User: The target is the glycine cleavage system H protein from Crossiella, or possibly one domain of it: MAVKDLYQELADVPDKFDYTADHAWIEFGEDTVKLGLTAPASRCLGTVRYLSLPPRGARLEAGERCGLIASIRLCSDLFAPVSGEVVEVNTEVLDDPSLLLCSNDSDVSWLVKVRLTAWPEHVLTPEEYRECVGSAFPSHAKD

The starting nanobody is: DVQLQASGGGSVQAGGSLRLSCVASQNISSFSHMGWYRQVPGSQRERVALIAGENGFYAGSVEGRFTISRDNAKNSIYLQMNNLKPEDSAVYYCRALSDGNYWGQGTQVTVSS

Structure prediction before any mutation:
């Protein structure tokens, strides 16, 4: 394992976010959280062609379907990573899904802002998410 | 480079109260959030409470009994733990998230029947 590969893992999962097992990063604000897709998830999807997000005012329940994402490689439901009320939707990403390529730039690639109603059951530290990604998205061969 | 110092643990009888404190080595007003985790030997560390801005969030097992609070002037957060139960016995850890992910040293809480 080269030093370059270690830097890629750290760049993929910055220490400045918390994470979910559904491959979202979480950035806390005063009243709300921003949610976006992690770099590993974005890399797995490739070029996103279509994105449907819950609208402003929607109530999310963790684990329930709340949207859709389709890329050249796959089409997948989006599941709510948290419970709360959607207070803002990033219309720039809806209009131009290529902004998801800036996956760790939370000012650009965020999807929704949510006012939480409960602490998310599956909040992961960066260390825990790196372990999760190693199992779920083996972008490199084992060994 | 944030250092966190947790304190206030101890032994109490069931139904008792304790207040944990966590002091940060720098200004906490810019932190994304701070919180408390706990760990029983042989188990994974579990989240207990989080504070972001003035909003506190709690695990279901402690909601209504624990209160997290923040004092920016003292660079501190607190966990007021009321109506303690034996299952609350654990090492409690303070955590801060800012430009990095920081953990304090633990403080032991022991609740006896």
């Amino acid at each position: 394992m080269a030093v370059k590969d270690l830097y890629q893992e750290l760049a993929d999962v910055p220490d400045k976010f918390d994470y979910t097992a559904d491959h979202a990063w979480i950035e806390f604000g005063e009243d709300t959280v921003k949610l976006g897709l992690t770099a590993p998830a974005s890399r797995c999807l490739g070029t996103v062609r279509y994105l449907s997000l819950p609208p402003r005012g929607a109530r999310l329940e963790a684990g329930e379907r709340c949207g859709l994402i389709a890329s050249i490689r796959l089409c997948s439901d989006l599941f709510a990573p948290v419970s709360g009320e959607v207070v803002e939707v990033n219309t720039e990403v809806l209009d131009d899904p290529s902004l998801l390529l800036c996956s760790n730039d939370s000012d650009v690639s965020w999807l929704v802002k949510v006012r939480l109603t409960a602490w998310p059951e599956h909040v992961l530290t960066p260390e825990e998410y790196r372990e999760c990604v190693g199992s779920a998205f083996p972008s490199h061969a084992k060994d | 480079d944030v250092q966190l110092q947790a304190s206030g643990g101890g032994s109490v009888q069931a139904g008792g109260s304790l207040r944990l404190s966590c002091v940060a080595s720098q200004n906490i007003s810019s932190f994304s959030h701070m919180g408390w985790y706990r760990q029983v030997p042989g188990s994974q560390r579990e989240r207990v409470a989080l504070i972001a801005g003035e909003n506190g969030f709690y695990a279901g097992s402690v909601e209504g009994r624990f209160t997290i609070s923040r004092d920016n002037a003292k660079n501190s957060i607190y966990l007021q733990m009321n109506n303690l139960k034996p299952e609350d016995s654990a090492v409690y850890y303070c955590r801060a998230l800012s430009d990095g992910n920081y953990w304090g040293q633990g403080t032991q809480v022991t609740v006896s029947s």

Where is the site?

Expert: It spans target strand residues Asp18, Phe28 and Leu116, the loops around Lys16, Glu30 and Trp119, and helical Pro126. Every structure and effect here is a prediction, with no binding measurement behind it. Numbering is sequential along each chain, not an antibody scheme. Each round edits the best design so far, called the reference.

User: What does A52F/N101D do?

Expert: It is predicted to improve binding greatly and becomes the reference. In CDR2, Ala52 only grazes target Gly29 and Glu30, whereas Phe52 lies against the stretch from Phe28 to Val33, plus Leu116. In CDR3, Asp101 keeps target Pro126 but, in this model, loses asparagine's contact with Asp15 and hydrogen bond to Glu127. Binder Arg95 also gains target Thr125. The ring plausibly fills empty space, though this round cannot separate the two edits.

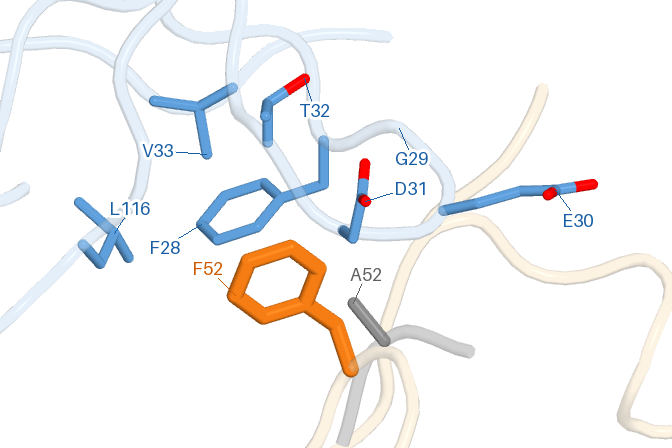
A52F is shown with the old side chain gray, the new one orange, and target residues including Phe28, Asp31 and Leu116 blue. Only one of the repeated predictions is pictured each time, with dashes for its possible hydrogen bonds; the description keeps to bonds found in a majority of the models.

User: And S98H?

Expert: It ranks lower. Ser98 in CDR3 brushes target Asp15 and Lys16, and histidine brushes only Lys16. Such faint contacts do not explain the drop.

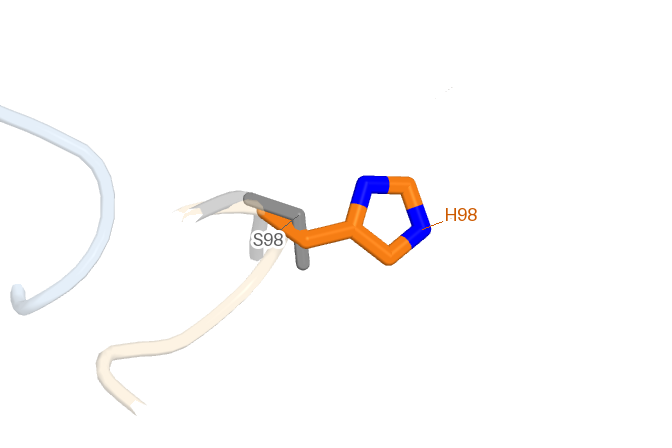
S98H is shown with no target residue near enough to draw.

User: What about L97F?

Expert: This is expected to hurt badly. Leu97 in CDR3 rests against target Lys16 and Phe17, but with phenylalanine the nanobody cannot be placed reliably. The ring may be too bulky here.

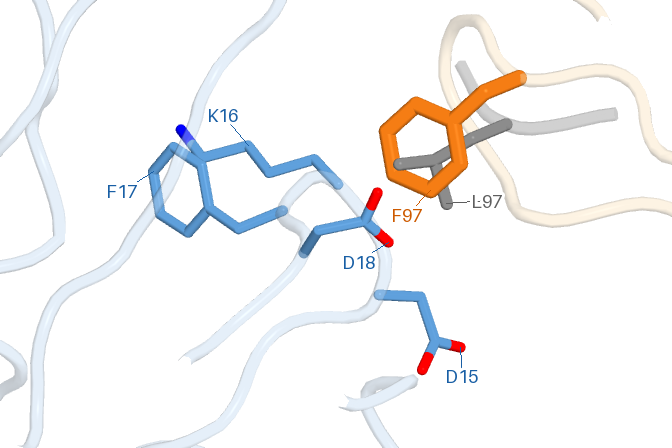
L97F appears beside target Asp15 through Asp18.

User: How does S98G fare?

Expert: It is expected to help, and the reference takes it on. Glycine skims target Asp15 and Lys16 just as serine does, so the contacts offer no explanation. Extra backbone freedom might let CDR3 settle more comfortably.

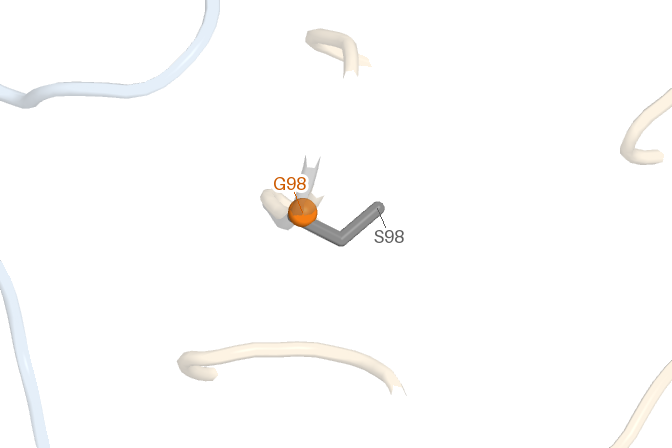
S98G appears without target residues, as none is close enough.

User: What happens with N55V?

Expert: The result is expected to be a weaker binder. Asn55 in CDR2 lightly touches target Glu30 and Asp31, while valine finds no lasting contact, although binder Phe52 picks up target Gly29. A polar side chain probably suits this acidic loop better.

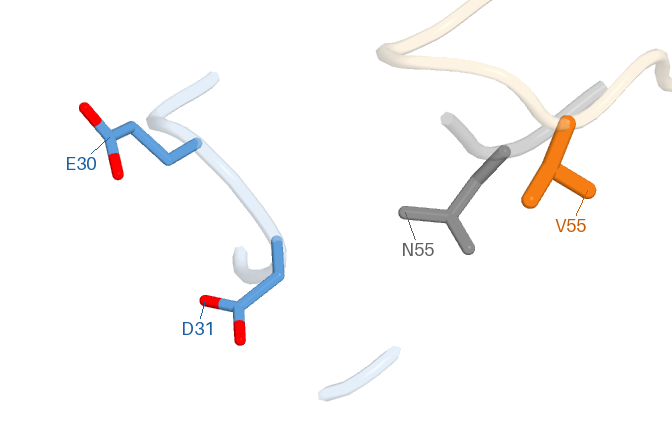
N55V is shown near target Glu30 and Asp31.

User: And D101L?

Expert: It is predicted to impair binding severely. In the current reference, binder Asp101 sits against target Asp15 and Pro126. Leucine leaves no dependable model of the complex, suggesting that this spot needs a small polar group.

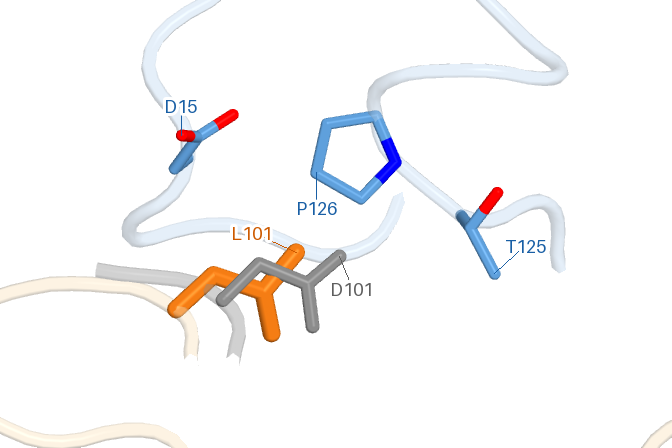
D101L is drawn with target Asp15, Thr125 and Pro126.

User: What does L97H do?

Expert: It ranks far lower. Histidine keeps target Phe17 and hydrogen-bonds to the Asp15 backbone, but gives up leucine's contact with Lys16. Elsewhere, binder Tyr37 loses target Thr125 while binder Phe52 gains target Gly29. As with phenylalanine, a ring seems to fit poorly, even with a new hydrogen bond.

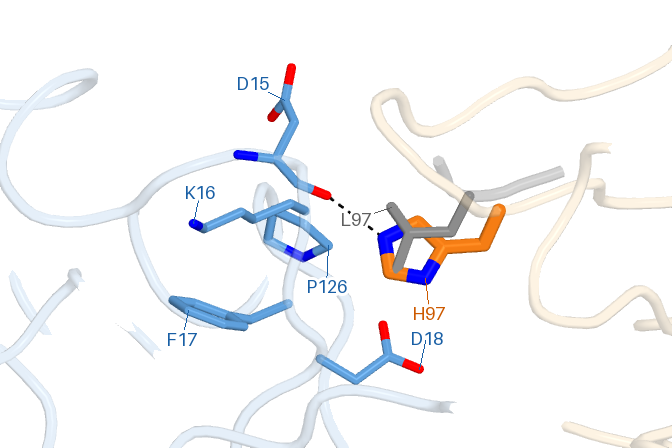
L97H appears with target Asp15 through Asp18 and Pro126.

User: How about D101Y?

Expert: A much weaker binder is expected. Where aspartate meets target Asp15 and Pro126, tyrosine yields no trustworthy placement. Together with the leucine result, this points to a low tolerance for larger, more hydrophobic side chains.

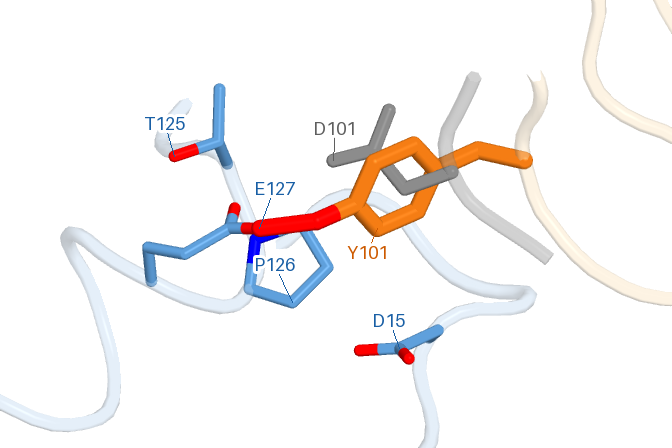
D101Y is shown with target Asp15, Thr125, Pro126 and Glu127.

User: And L97T?

Expert: It ranks about level with the reference, which keeps leucine. Threonine holds target Lys16 but not Phe17, and binder Leu50 loses target Trp119. Apparently a compact branched side chain suffices, and touching Phe17 is optional.

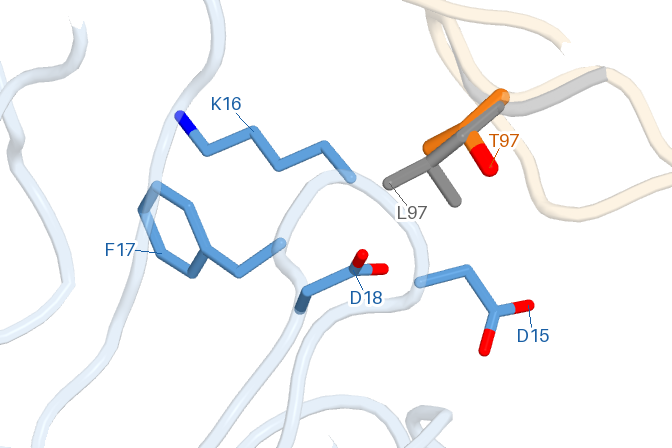
L97T is drawn beside target Asp15 through Asp18.

User: What comes of F52L/Y58R?

Expert: The pair is expected to hurt greatly. Binder Leu52 keeps target Phe28 and touches Glu30, but lacks the ring's reach to Asp31, Thr32, Val33 and Leu116. Tyr58 in CDR2 grazes target Trp119, whereas arginine makes no consistent contact. The lost packing is a plausible cause, but either edit could be responsible.

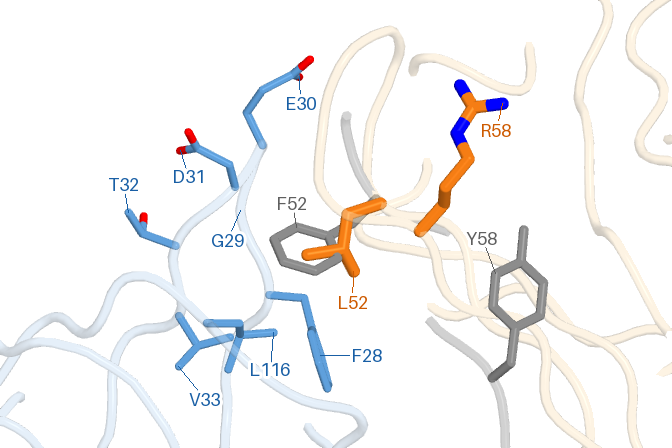
F52L/Y58R appears with target Phe28 through Val33 and Leu116.

User: And L50Y/L97F?

Expert: This ranks far lower. Leu50 in CDR2 lies against target Trp119 and Pro120, and binder Leu97 against target Lys16 and Phe17. With both replaced, no reliable arrangement emerges. L97F does that alone, so the effect of L50Y remains unknown.

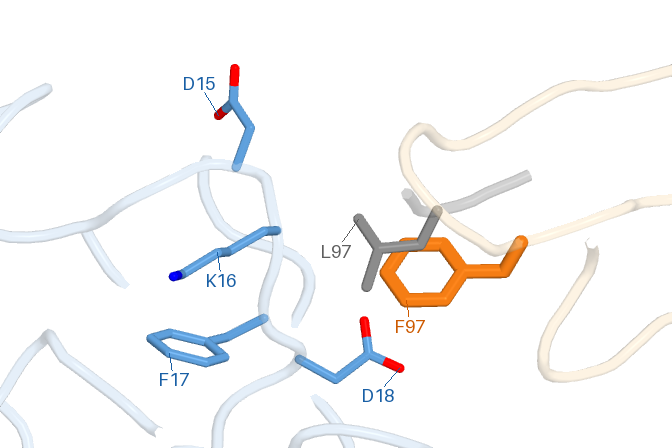
The L97F edit of this pair is shown with target Asp15 through Asp18.

User: What does G100D do?

Expert: It is predicted to impair binding. Gly100 in CDR3 just reaches target Asp15, and aspartate puts another negative charge close to it. Repulsion is the likely cost.

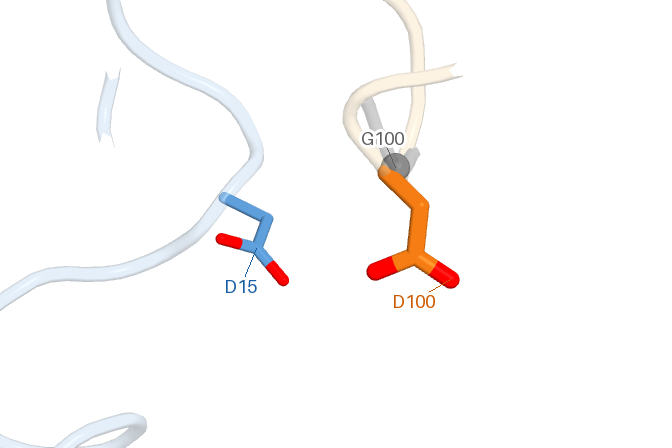
G100D is drawn next to target Asp15.

User: How does F52S fare?

Expert: It is expected to hurt. Serine keeps target Phe28 but loses Asp31, Thr32, Val33 and Leu116. It hydrogen-bonds to the backbone of target Gly29, and binder Asn55 to that of target Glu30. This single edit suggests that the ring's broad packing is worth more than those polar gains.

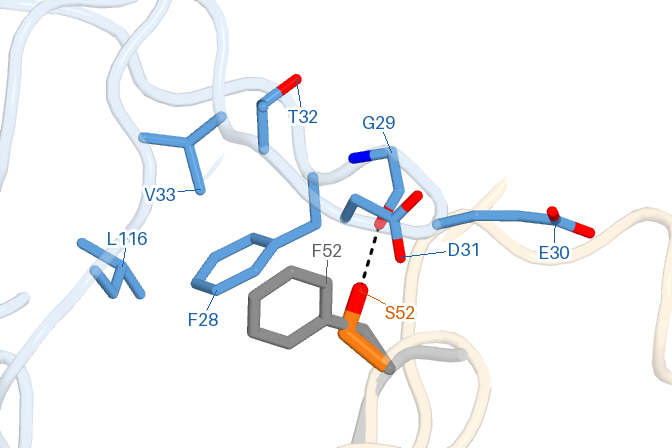
F52S is shown with target Phe28 through Val33 and Leu116.

User: What about F57M?

Expert: It ranks higher and is carried into the reference. In CDR2, methionine retains phenylalanine's contacts with target Leu116, Ala118 and Trp119 and adds Pro120. Binder Asn55 gains a hydrogen bond to the target's Glu30 backbone, while binder Tyr37 and Arg95 lose target Thr125. A flexible hydrophobic chain may follow this surface better than a rigid ring.

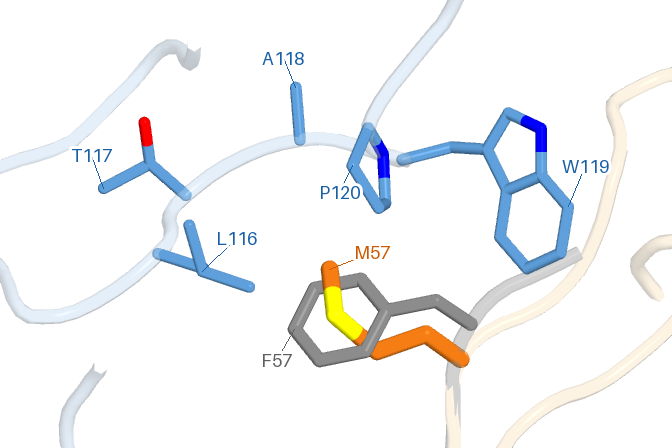
F57M appears alongside target Leu116 through Pro120.

User: And L97I?

Expert: Predicted binding is essentially unchanged, so leucine stays. Like threonine, isoleucine keeps target Lys16 and drops Phe17, again suggesting that modest branched side chains are interchangeable here.

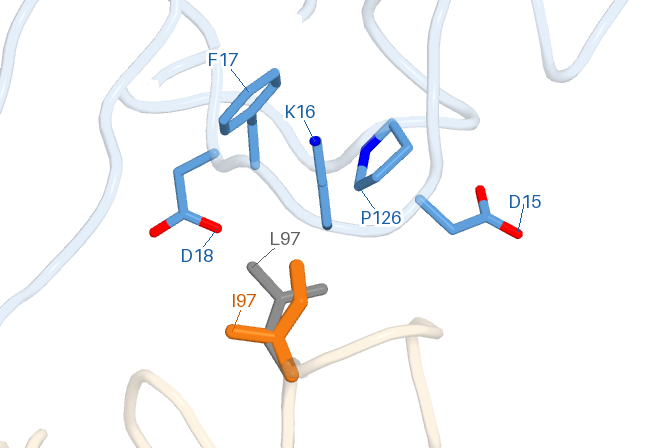
L97I is drawn with target Asp15 through Asp18 and Pro126.

User: What does F52L/G53K do?

Expert: It is expected to make a far weaker binder. Binder Leu52 keeps target Phe28 but trades Asp31 and Leu116 for Glu30. In CDR2, Gly53 skims target Gly29 and Glu30, whereas lysine leans on Glu30. Binder Leu50 loses target Phe28 and binder Asn55 loses its hydrogen bond, though framework Arg47 gains target Val123. Both pairs containing F52L fare badly, but neither isolates it.

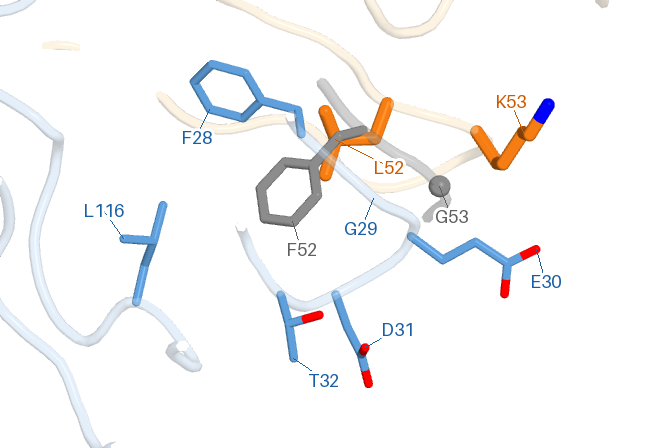
F52L/G53K is shown with target Phe28 through Thr32 and Leu116.

User: And S32V?

Expert: It ranks lower. Ser32 in CDR1 rests on target Phe28, while valine meets Gly29 instead. Binder His33 loses its hydrogen bond to target Asp18 and binder Met57 loses target Pro120, although binder Arg47 gains target Val123. The extra bulk may nudge neighbouring contacts out of place.

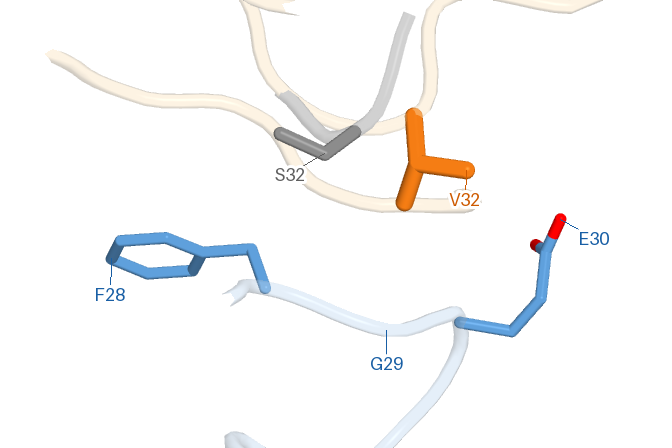
S32V appears with target Phe28, Gly29 and Glu30.

User: Which design is best overall?

Expert: The one carrying A52F/F57M/S98G/N101D ranks far higher than the start, and its interface is predicted with confidence. Its sequence is: DVQLQASGGGSVQAGGSLRLSCVASQNISSFSHMGWYRQVPGSQRERVALIFGENGMYAGSVEGRFTISRDNAKNSIYLQMNNLKPEDSAVYYCRALGDGDYWGQGTQVTVSS

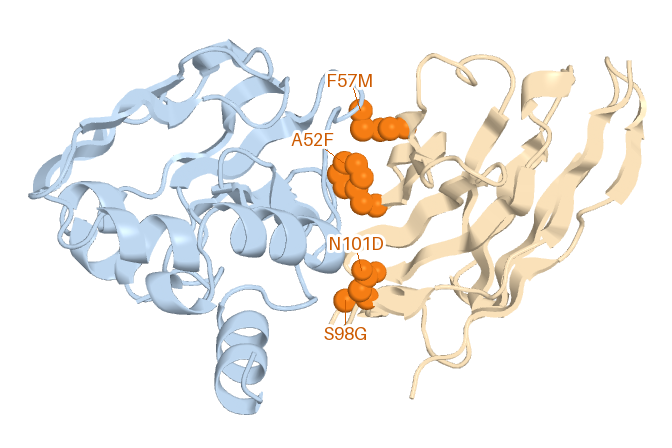
The whole complex shows the target in pale blue, the binder in pale orange, and side chains that differ from the start as orange spheres.

User: What does this target want from a binder?

Expert: The predictions favor a hydrophobic CDR2 face: an aromatic ring at 52 against target Phe28, Asp31 and Leu116, and a flexible methionine at 57 over target Leu116, Ala118, Trp119 and Pro120. Binder Leu50 and Ala59 also meet that tryptophan. Target Asp18 takes salt bridges from binder Arg47 and Arg95 and a hydrogen bond from binder His33, while framework Trp103 covers target Thr125, though no round edits these binder residues.

Around them, the predictions favor leucine, isoleucine or threonine at binder position 97, glycine at 98 and 100, and small polar residues at 32, 55 and 101. They disfavor rings at 97, histidine at 98, leucine or tyrosine at 101, valine at 32 or 55, removing the ring at 52, and a negative charge at 100 beside target Asp15.